# Redesigning a minibinder against a Roadblock/LAMTOR2 domain

The starting design was a 68-residue minibinder with four helices, set against a Roadblock/LAMTOR2 domain-containing protein from Saccharomycetaceae. Every complex described here was modeled, and every binding outcome was predicted from those models rather than measured.

Target sequence: MTMLHSTNIKQLLQRTLEPTHTPVSTYQIQSAVLVSRKSGSIVSFVTNSVSKVPSNDSINNLKMMALLTKEKWSEDEQDPKAQATKSCYHVTINTPDSGSAASSSQTTSRIYTFELEDLHTCVAQIPGSDLLLLLIGDSSYPHGLLVMRLKSALGAFQDVYGYKLD

Starting design: MTEEEKEKYEKKAEEIELALEYLKKLPENKGVDLKEELEKYLKLVRKAKEAAKNGDLSIYEEFKDFFQ

A model of the two together, with the target as the first chain:
């Protein structure tokens, strides 16, 4: 089992942001954040503003968003009505099993969207892990596109599947 | 509904359509079955665009969370 390395995690988060610079897409993800699903603490994050050094106010704001997101995620994971709304997207993730001739296993993951302080956010648990992946876009970023970007990003985090904190 | 509102929604659907087509071209979605989901939402967006041309925003309103 590969240990979780902070440099590798930052690179994965950074790649989630990079495609937003293409001339085909007018939508930009502001932040990608890895959050403890148990405590709401930020494990790692990257932001799309290279020209600005994060201030204490912007970091505190991100911590508040992570905590609120984890609290809402926890509530909705226990609420079948919330899971049936159009703000909850159900995605199937295929993972290889062992090296024996067994077929890949499937897990169903839920991606939730919500609006926080006029920002568009979406969140999902990295499958089997103690980690939530949170994407934050500005108010012009359609929630559906943010969800599709998050689904793609979950595929990139396959080495983190099943990762347990402490 | 004004002509300005129709043009706004039609333009939004076109931008989303282009963004979804871009996502289809991204390399490596290993372990995630994204293709069928992208096709589903491309059909949804194209239907919304055609309806908006005719002054019908019902698809957009029904799936407002996706479009906004």
């Amino acid at each position: 089992m590969t240990m979780l390395h902070s440099t590798n995690i930052k690179q994965l988060l950074q790649r989630t942001l990079e495609p937003t610079h293409t001339p085909v897409s007018t939508y930009q993800i502001q932040s990608a954040v890895l959050v403890s699903r148990k405590s709401g603490s930020i494990v790692s994050f990257v932001t799309n503003s290279v020209s600005k050094v994060p201030s204490n106010d912007s970091i505190n704001n991100l911590k508040m968003m992570a905590l609120l997101t984890k609290e809402k995620w926890s509530e909705d994971e226990q609420d079948p009505k919330a899971q049936a709304t159009k703000s909850c997207y159900h995605v199937t993730i295929n993972t290889p099993d062992s090296g024996s001739a067994a077929s890949s296993s499937q897990t169903t993951s839920r991606i939730y969207t919500f609006e926080l302080e006029d920002l568009h956010t979406c969140v999902a648990q990295i499958p089997g892990s103690d980690l939530l992946l949170l994407l934050i876009g500005d108010s012009s970023y359609p929630h559906g596109l943010l969800v599709m970007r998050l689904k793609s990003a979950l595929g990139a985090f396959q080495d983190v599947y099943g990762y347990k904190l402490d | 509904m004004t002509e300005e509102e129709k043009e706004k929604y039609e333009k939004k659907a076109e931008e989303i359509e282009l963004a979804l087509e871009y996502l289809k071209k991204l390399p490596e979605n290993k372990g995630v079955d994204l293709k069928e989901e992208l096709e589903k939402y491309l059909k949804l967006v194209r239907k919304a665009k055609e309806a908006a041309k005719n002054g019908d925003l019902s698809i957009y309103e029904e799936f407002k969370d996706f479009f906004q």

The binder lay around the target helix that carries G144, L145, M148, K151 and S152. Binder helix 1 rested on target L145 and M148 and reached across to Y27, while the short helix 2 hydrogen bonded to target S152. Helix 3 covered target M148 and formed a salt bridge with K151. Helix 4 met target G144 and the stretch from K86 to Y89.

In each trial, mutations were made in the baseline, meaning the best design up to that point, and the variant was compared with it.

## Trial 1: Position 62

The first mutation was E to W at position 62, in helix 4, where the glutamate's backbone hydrogen bonded to target K86. The variant was expected to be a far weaker binder and was discarded. It could not be placed reliably on the target. Tryptophan can make the same backbone bond, so its bulk or the loss of negative charge near a lysine may have been responsible.

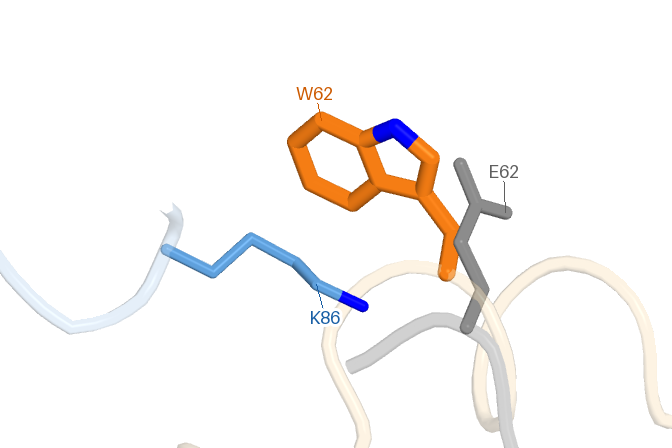
E to W at position 62, with the old side chain in gray, the new one in orange and target K86 in blue. Each close-up shows one of several predicted models, with close polar atoms joined by dashes; a bond that most other predictions lack is treated as absent in the text.

## Trial 2: Position 37

In helix 3, the mutation was E to Q at position 37. The glutamate had touched target V91 and formed the salt bridge with K151. This variant underperformed heavily in silico, leaving the baseline unchanged, and no dependable binding arrangement emerged. Glutamine has nearly the shape of glutamate but is neutral, which suggests that the charge mattered here.

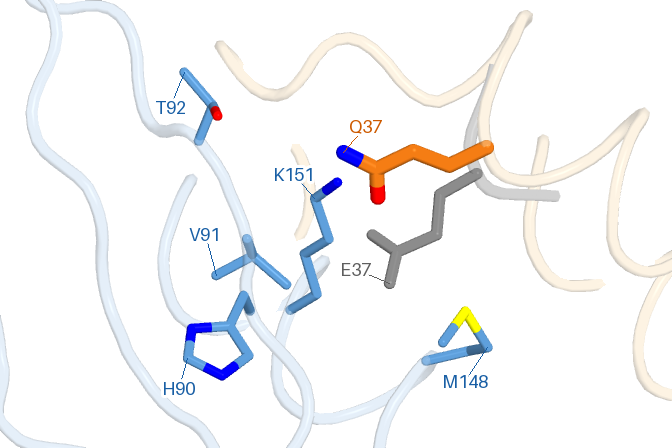
E to Q at position 37, overlaid on the earlier design's pose, near target V91, M148 and K151.

## Trial 3: Position 2

The mutation T to S at position 2 removed a methyl group from an N-terminal residue with no lasting hold on the target. The variant outperformed the starting design in silico and became the baseline. The serine also stayed off the interface, although binder D65 gained hydrogen bonds to target Y89 and T113 and contact with H143. The contacts did not explain how position 2 might cause that shift.

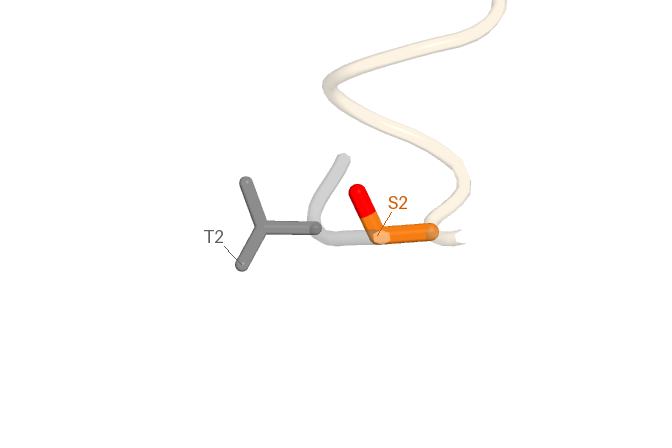
T to S at position 2, with no target residue near enough to be drawn.

## Trial 4: Positions 15 and 16

Helix 1 received E to F at position 15 and I to T at position 16. Binder E15 had touched target V24 and hydrogen bonded to Y27, while binder I16 lay against target P142. The pair was expected to give a much weaker binder and was dropped.

The phenylalanine spread over target T22, V24, Y27, Y141, P142 and L145, but the threonine only grazed P142 and L145. The ring's broad contact may not have repaid the lost hydrogen bond and nonpolar packing, though the two mutations could not be judged separately.

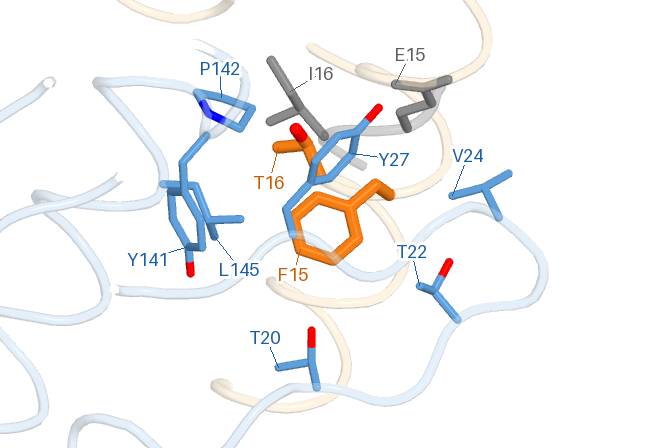
E to F at position 15 and I to T at position 16, near target V24, Y27, P142 and L145.

## Trial 5: Positions 12, 65 and 66

This trial combined K to R at position 12, D to T at position 65 and F to N at position 66. The lysine had only brushed target S140 and P142. The aspartate had touched target S87 and H143 and hydrogen bonded to Y89 and T113, and the phenylalanine had rested on target Y89 and G144, bonding to both through its backbone.

The variant fell far below the baseline in silico and was set aside. Its placement was too uncertain to assign contacts. Removing a carboxylate and an aromatic ring together plausibly loosened helix 4.

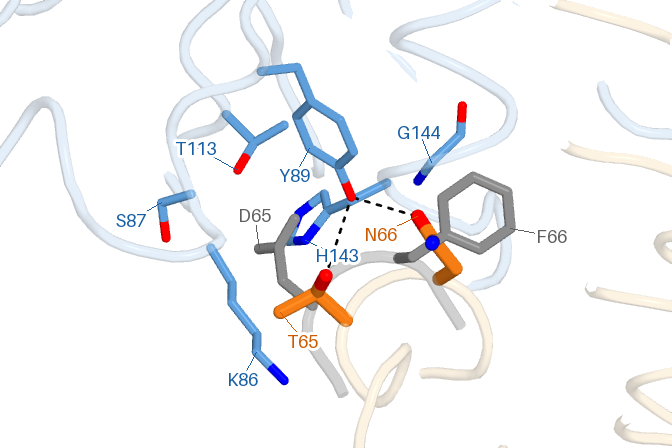
D to T at position 65 and F to N at position 66, near target S87, Y89, T113, H143 and G144.

## Trial 6: Positions 14, 37 and 63

The mutations were E to K at position 14, E to D at position 37 and F to H at position 63. Binder E14 had no regular partner, and F63 leaned on target K86. Binder E37 touched target V91 and M148, bonded to the backbone of T92 and paired with K151. The result was expected to be a stronger binder, and all three mutations were carried forward.

The shorter aspartate gave up target V91 and T92 but kept M148 and the salt bridge. The histidine still met target K86, and the lysine remained off the interface. Elsewhere, binder V32 reached target I93, binder D65 bonded to target H143, and binder E28 no longer sat near the like charge of target E18. These shifts may have helped, but no single mutation could be credited.

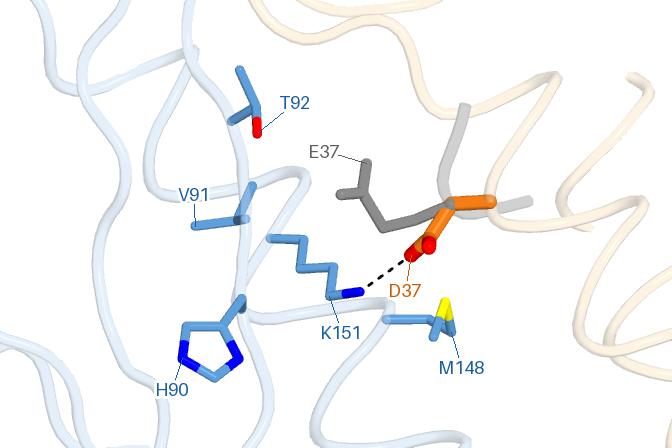
E to D at position 37, beside target V91, T92, M148 and K151.

## Trial 7: Position 65

The mutation D to L at position 65 replaced the helix 4 aspartate that touched target S87 and hydrogen bonded to Y89, T113 and H143. The variant underperformed by a wide margin in silico and was not kept. Leucine lay against target T113 and H143 but made none of those hydrogen bonds. This site appeared to need polar partners that a hydrocarbon side chain could not provide.

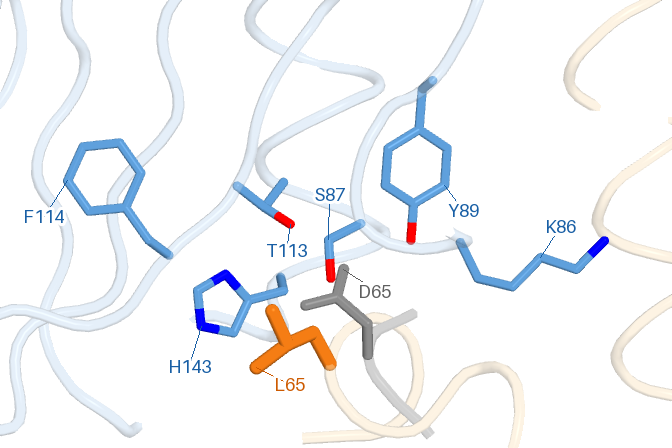
D to L at position 65, among target S87, Y89, T113 and H143.

## Trial 8: Positions 30 and 65

Here K to N at position 30 accompanied D to S at position 65. The lysine, in helix 2, had bonded through its backbone to target Q158, and the aspartate to target Y89, T113 and H143. A far weaker binder was expected, so the baseline stood.

The asparagine bonded to target S152 and touched A156. The serine kept a bond to target Y89 and reached H143 through its backbone, but lost T113. Polarity alone may not replace aspartate's charge and reach, although position 30 could have shared the blame.

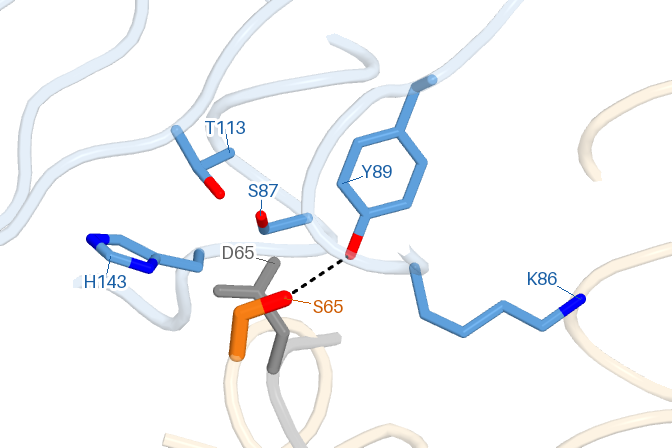
D to S at position 65, with target S87, Y89, T113 and H143.

## Trial 9: Position 15

The mutation E to Q at position 15 neutralized the helix 1 side chain that hydrogen bonded to target Y27. The variant underperformed in silico and was dropped. Glutamine only skimmed the tyrosine, and the bond disappeared. A neutral amide generally accepts a hydrogen bond less strongly than a carboxylate, which may have mattered in this baseline.

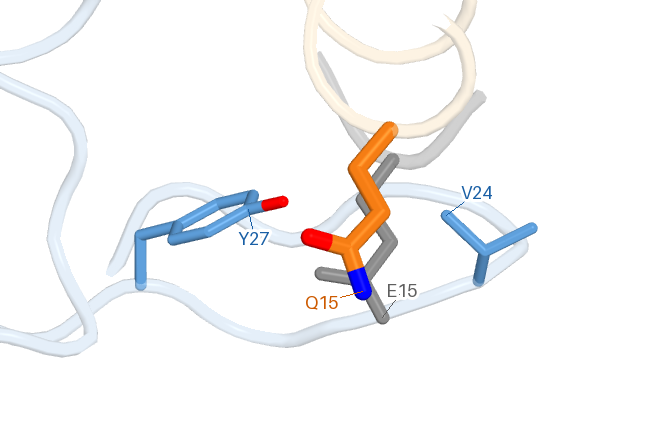
E to Q at position 15, beside target V24 and Y27.

## Trial 10: Positions 29 and 37

This trial paired N to S at position 29 with D to E at position 37. The asparagine had hydrogen bonded to the side chain and backbone of target S152, while the aspartate met target M148 and K151. The variant performed about as well as the baseline in silico and did not replace it.

The serine kept the bond to the backbone of target S152, and the glutamate kept the salt bridge with K151. Either acid therefore seemed acceptable at position 37, unless the two mutations had offsetting effects.

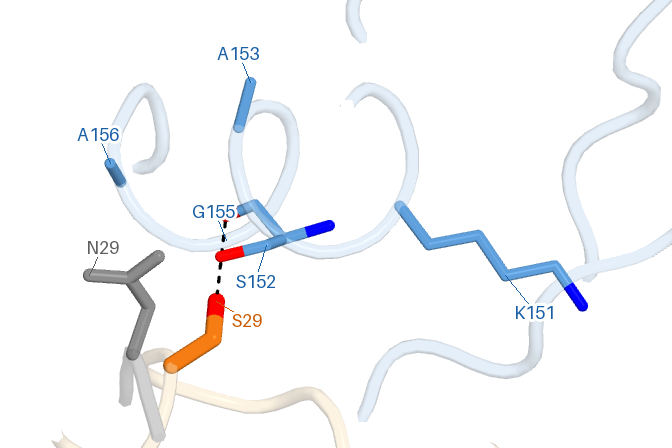
N to S at position 29, near target K151, S152 and A156.

## Trial 11: Position 15

The mutation E to V at position 15 put a short nonpolar side chain in place of the glutamate bonded to target Y27. The variant was expected to be a much weaker binder and was rejected. Valine touched the tyrosine without bonding to it, and binder A19 lost its own contact with that ring. In this baseline, the new packing apparently did not cover those losses.

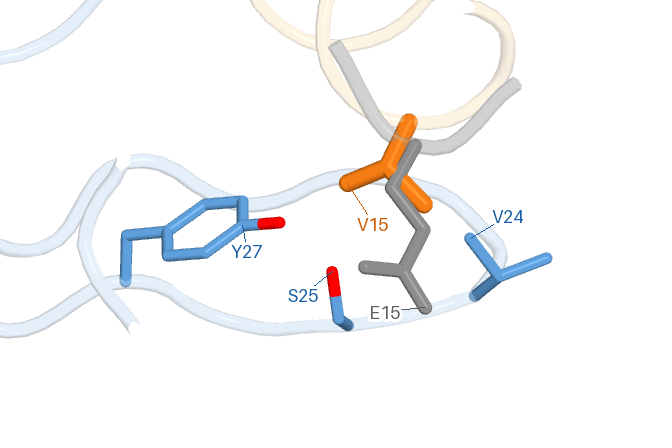
E to V at position 15, with target V24, S25 and Y27.

## Trial 12: Position 20

Farther along helix 1, L to V at position 20 shortened a residue that rested on target L145. This variant underperformed severely in silico, and leucine was retained. Valine scarcely reached target L145, and binder L34 lost contact with target S152. The site probably needed leucine's length, and valine's branching close to the backbone is also less suited to a helix.

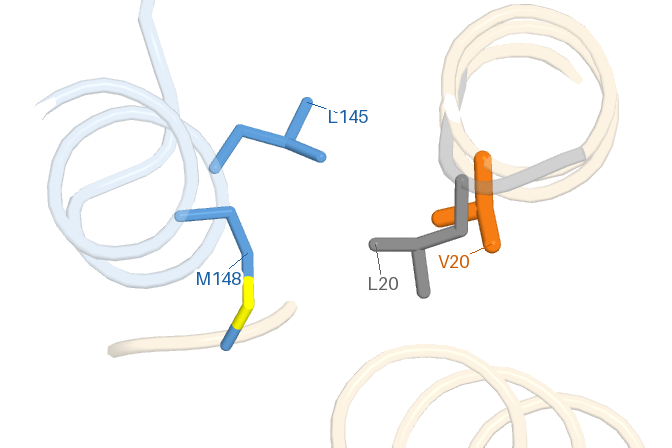
L to V at position 20, facing target L145 and M148.

## Trial 13: Positions 34 and 60

The mutations were L to M at position 34 and Y to F at position 60. The leucine, in helix 3, had lain against target K151 and S152, whereas the tyrosine, in helix 4, made no persistent target contact. The variant outperformed the baseline in silico and took its place.

Methionine kept the leucine's contacts and added target M148, while the phenylalanine stayed off the interface. Binder L23 also reached target M148, and binder E15 and L18 settled against target Y27 and V24, respectively. The longer, flexible methionine may have fitted the target helix better, though a contribution from position 60 could not be excluded.

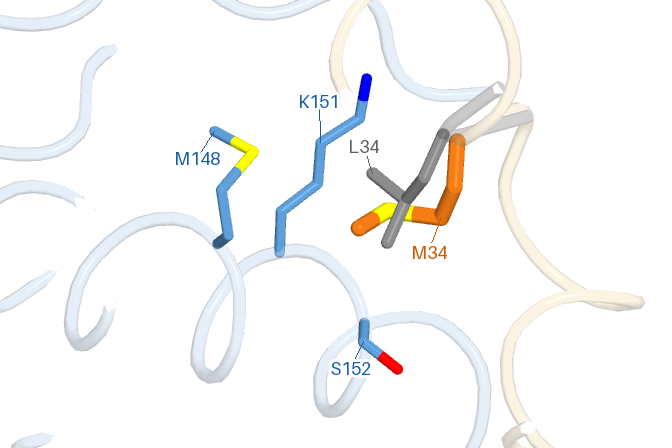
L to M at position 34, against target M148, K151 and S152.

## Trial 14: Positions 27, 28 and 34

This trial made P to Q at position 27, E to V at position 28 and M to Y at position 34. In helix 2, the proline had touched target R15, and the glutamate had formed salt bridges with target R15 and R149 while touching S152 and A156. The methionine had covered target M148, K151 and S152. The combination was expected to be a weaker binder and was not adopted.

Tyrosine preserved the methionine's contacts and added a hydrogen bond to target S152, but neither new helix 2 residue held on to the target. The lost salt bridges were a plausible cause, although they were not tested alone.

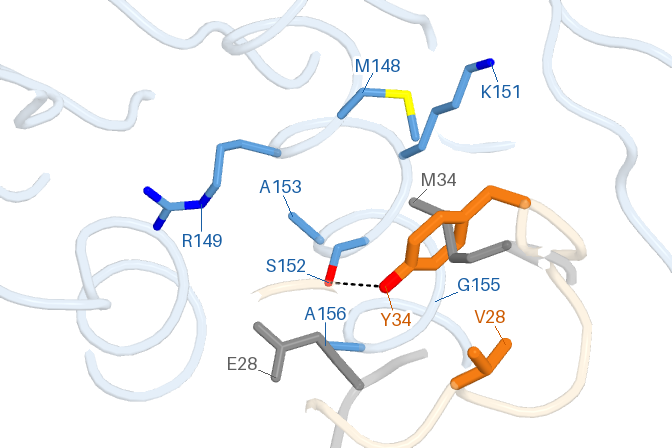
M to Y at position 34 and E to V at position 28, near target M148, R149, K151 and S152.

## Trial 15: Position 68

At the C-terminus, Q to M at position 68 changed a residue whose backbone bonded to that of target H143. Predicted binding was essentially unchanged, and the baseline kept its glutamine. The methionine's backbone bonded to target H120 instead. Both residues engaged through the main chain, which may explain why the side chain mattered little.

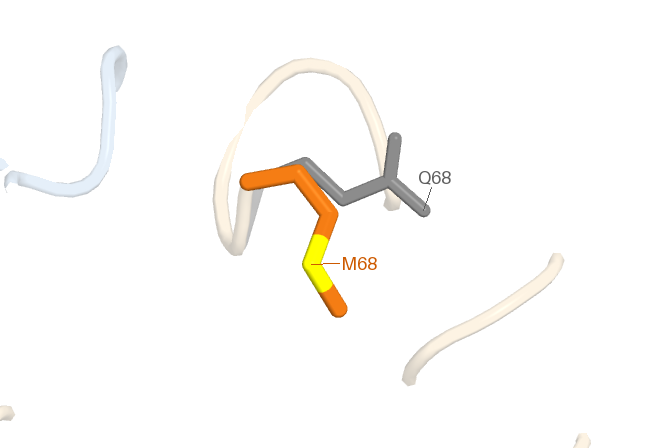
Q to M at position 68, with no target residue within drawing distance.

## Trial 16: Position 15

The mutation E to V at position 15 was made again, now in the baseline carrying M34 and F60, where the glutamate both bonded to and lay against target Y27. The variant roughly matched the baseline in silico and was not carried forward.

Valine touched target V24 as well as Y27. Unlike in trial 11, binder A19 had no contact with that tyrosine left to lose. These differences may have made the hydrogen bond dispensable, illustrating how a mutation's cost can depend on the rest of the design.

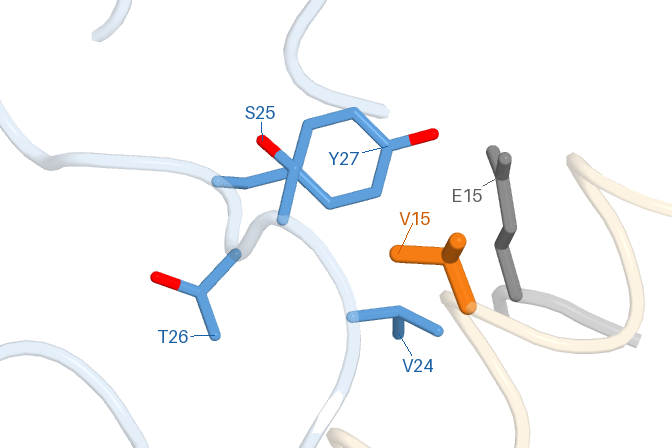
E to V at position 15, beside target V24, S25, T26 and Y27.

## Trial 17: Position 34

The mutation M to D at position 34 introduced an acid where methionine had spanned target M148, K151 and S152. The variant was expected to be a weaker binder, so methionine stayed. Aspartate made only glancing contact with target K151 and formed no salt bridge, and binder E28 lost its pairing with target R149. Despite the nearby lysine, this position seemed to call for a larger, nonpolar side chain.

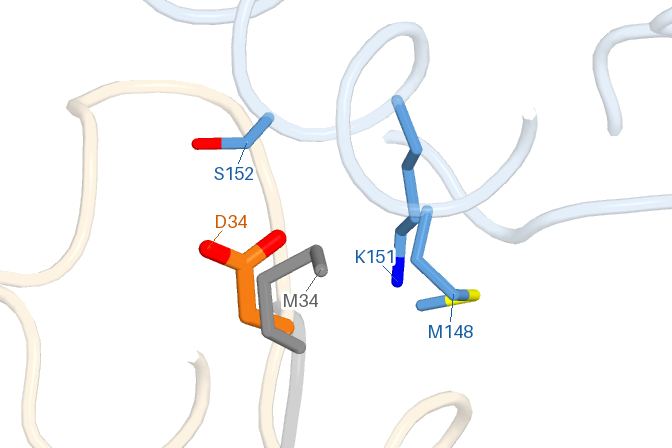
M to D at position 34, near target M148, K151 and S152.

## Trial 18: Position 20

The mutation L to R at position 20 placed a long, charged side chain where leucine met target L145. The variant underperformed drastically in silico and was discarded. No trustworthy placement on the target was found. Burying a charge against this nonpolar surface was probably costly, and together with the valine result it suggested that both size and hydrophobicity mattered.

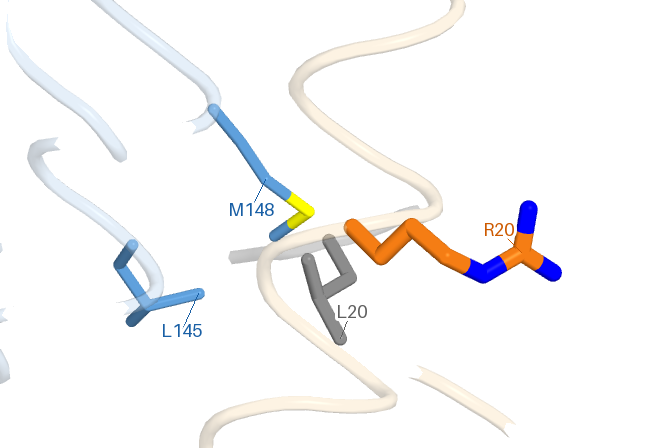
L to R at position 20, with target L145 and M148.

## The final design and what the target wants

The best design was the one from trial 13. It carried T to S at position 2, E to K at position 14, L to M at position 34, E to D at position 37, Y to F at position 60 and F to H at position 63. It was expected to be a far stronger binder than the starting design, and its interface was modeled with confidence.

Final design: MSEEEKEKYEKKAKEIELALEYLKKLPENKGVDMKEDLEKYLKLVRKAKEAAKNGDLSIFEEHKDFFQ

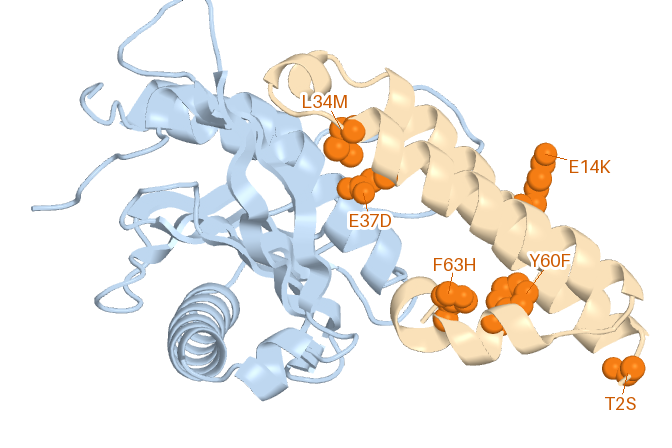
The whole final complex, with the target in pale blue, the binder in pale orange and the side chains that differ from the start as orange spheres.

The predictions favored nonpolar cover for the target helix: leucine at binder position 20 against target L145, and methionine at position 34 across target M148, K151 and S152, although methionine's advantage over leucine was seen only alongside a second mutation. Around that patch they favored acids, with aspartate or glutamate at position 37 for target K151 and aspartate at position 65 for the polar site near target Y89. Glutamate at position 62 was much preferred to tryptophan. Support for binder I16, P27, E28 and F66 was less direct, because each was changed only in combination.

The changes to avoid, by these predictions, were a shorter or charged residue at position 20, a small acid at position 34, and loss of the negative charge at position 37 or 65. At position 15, facing target Y27, glutamate was the safest choice, since valine matched it in only one of two baselines.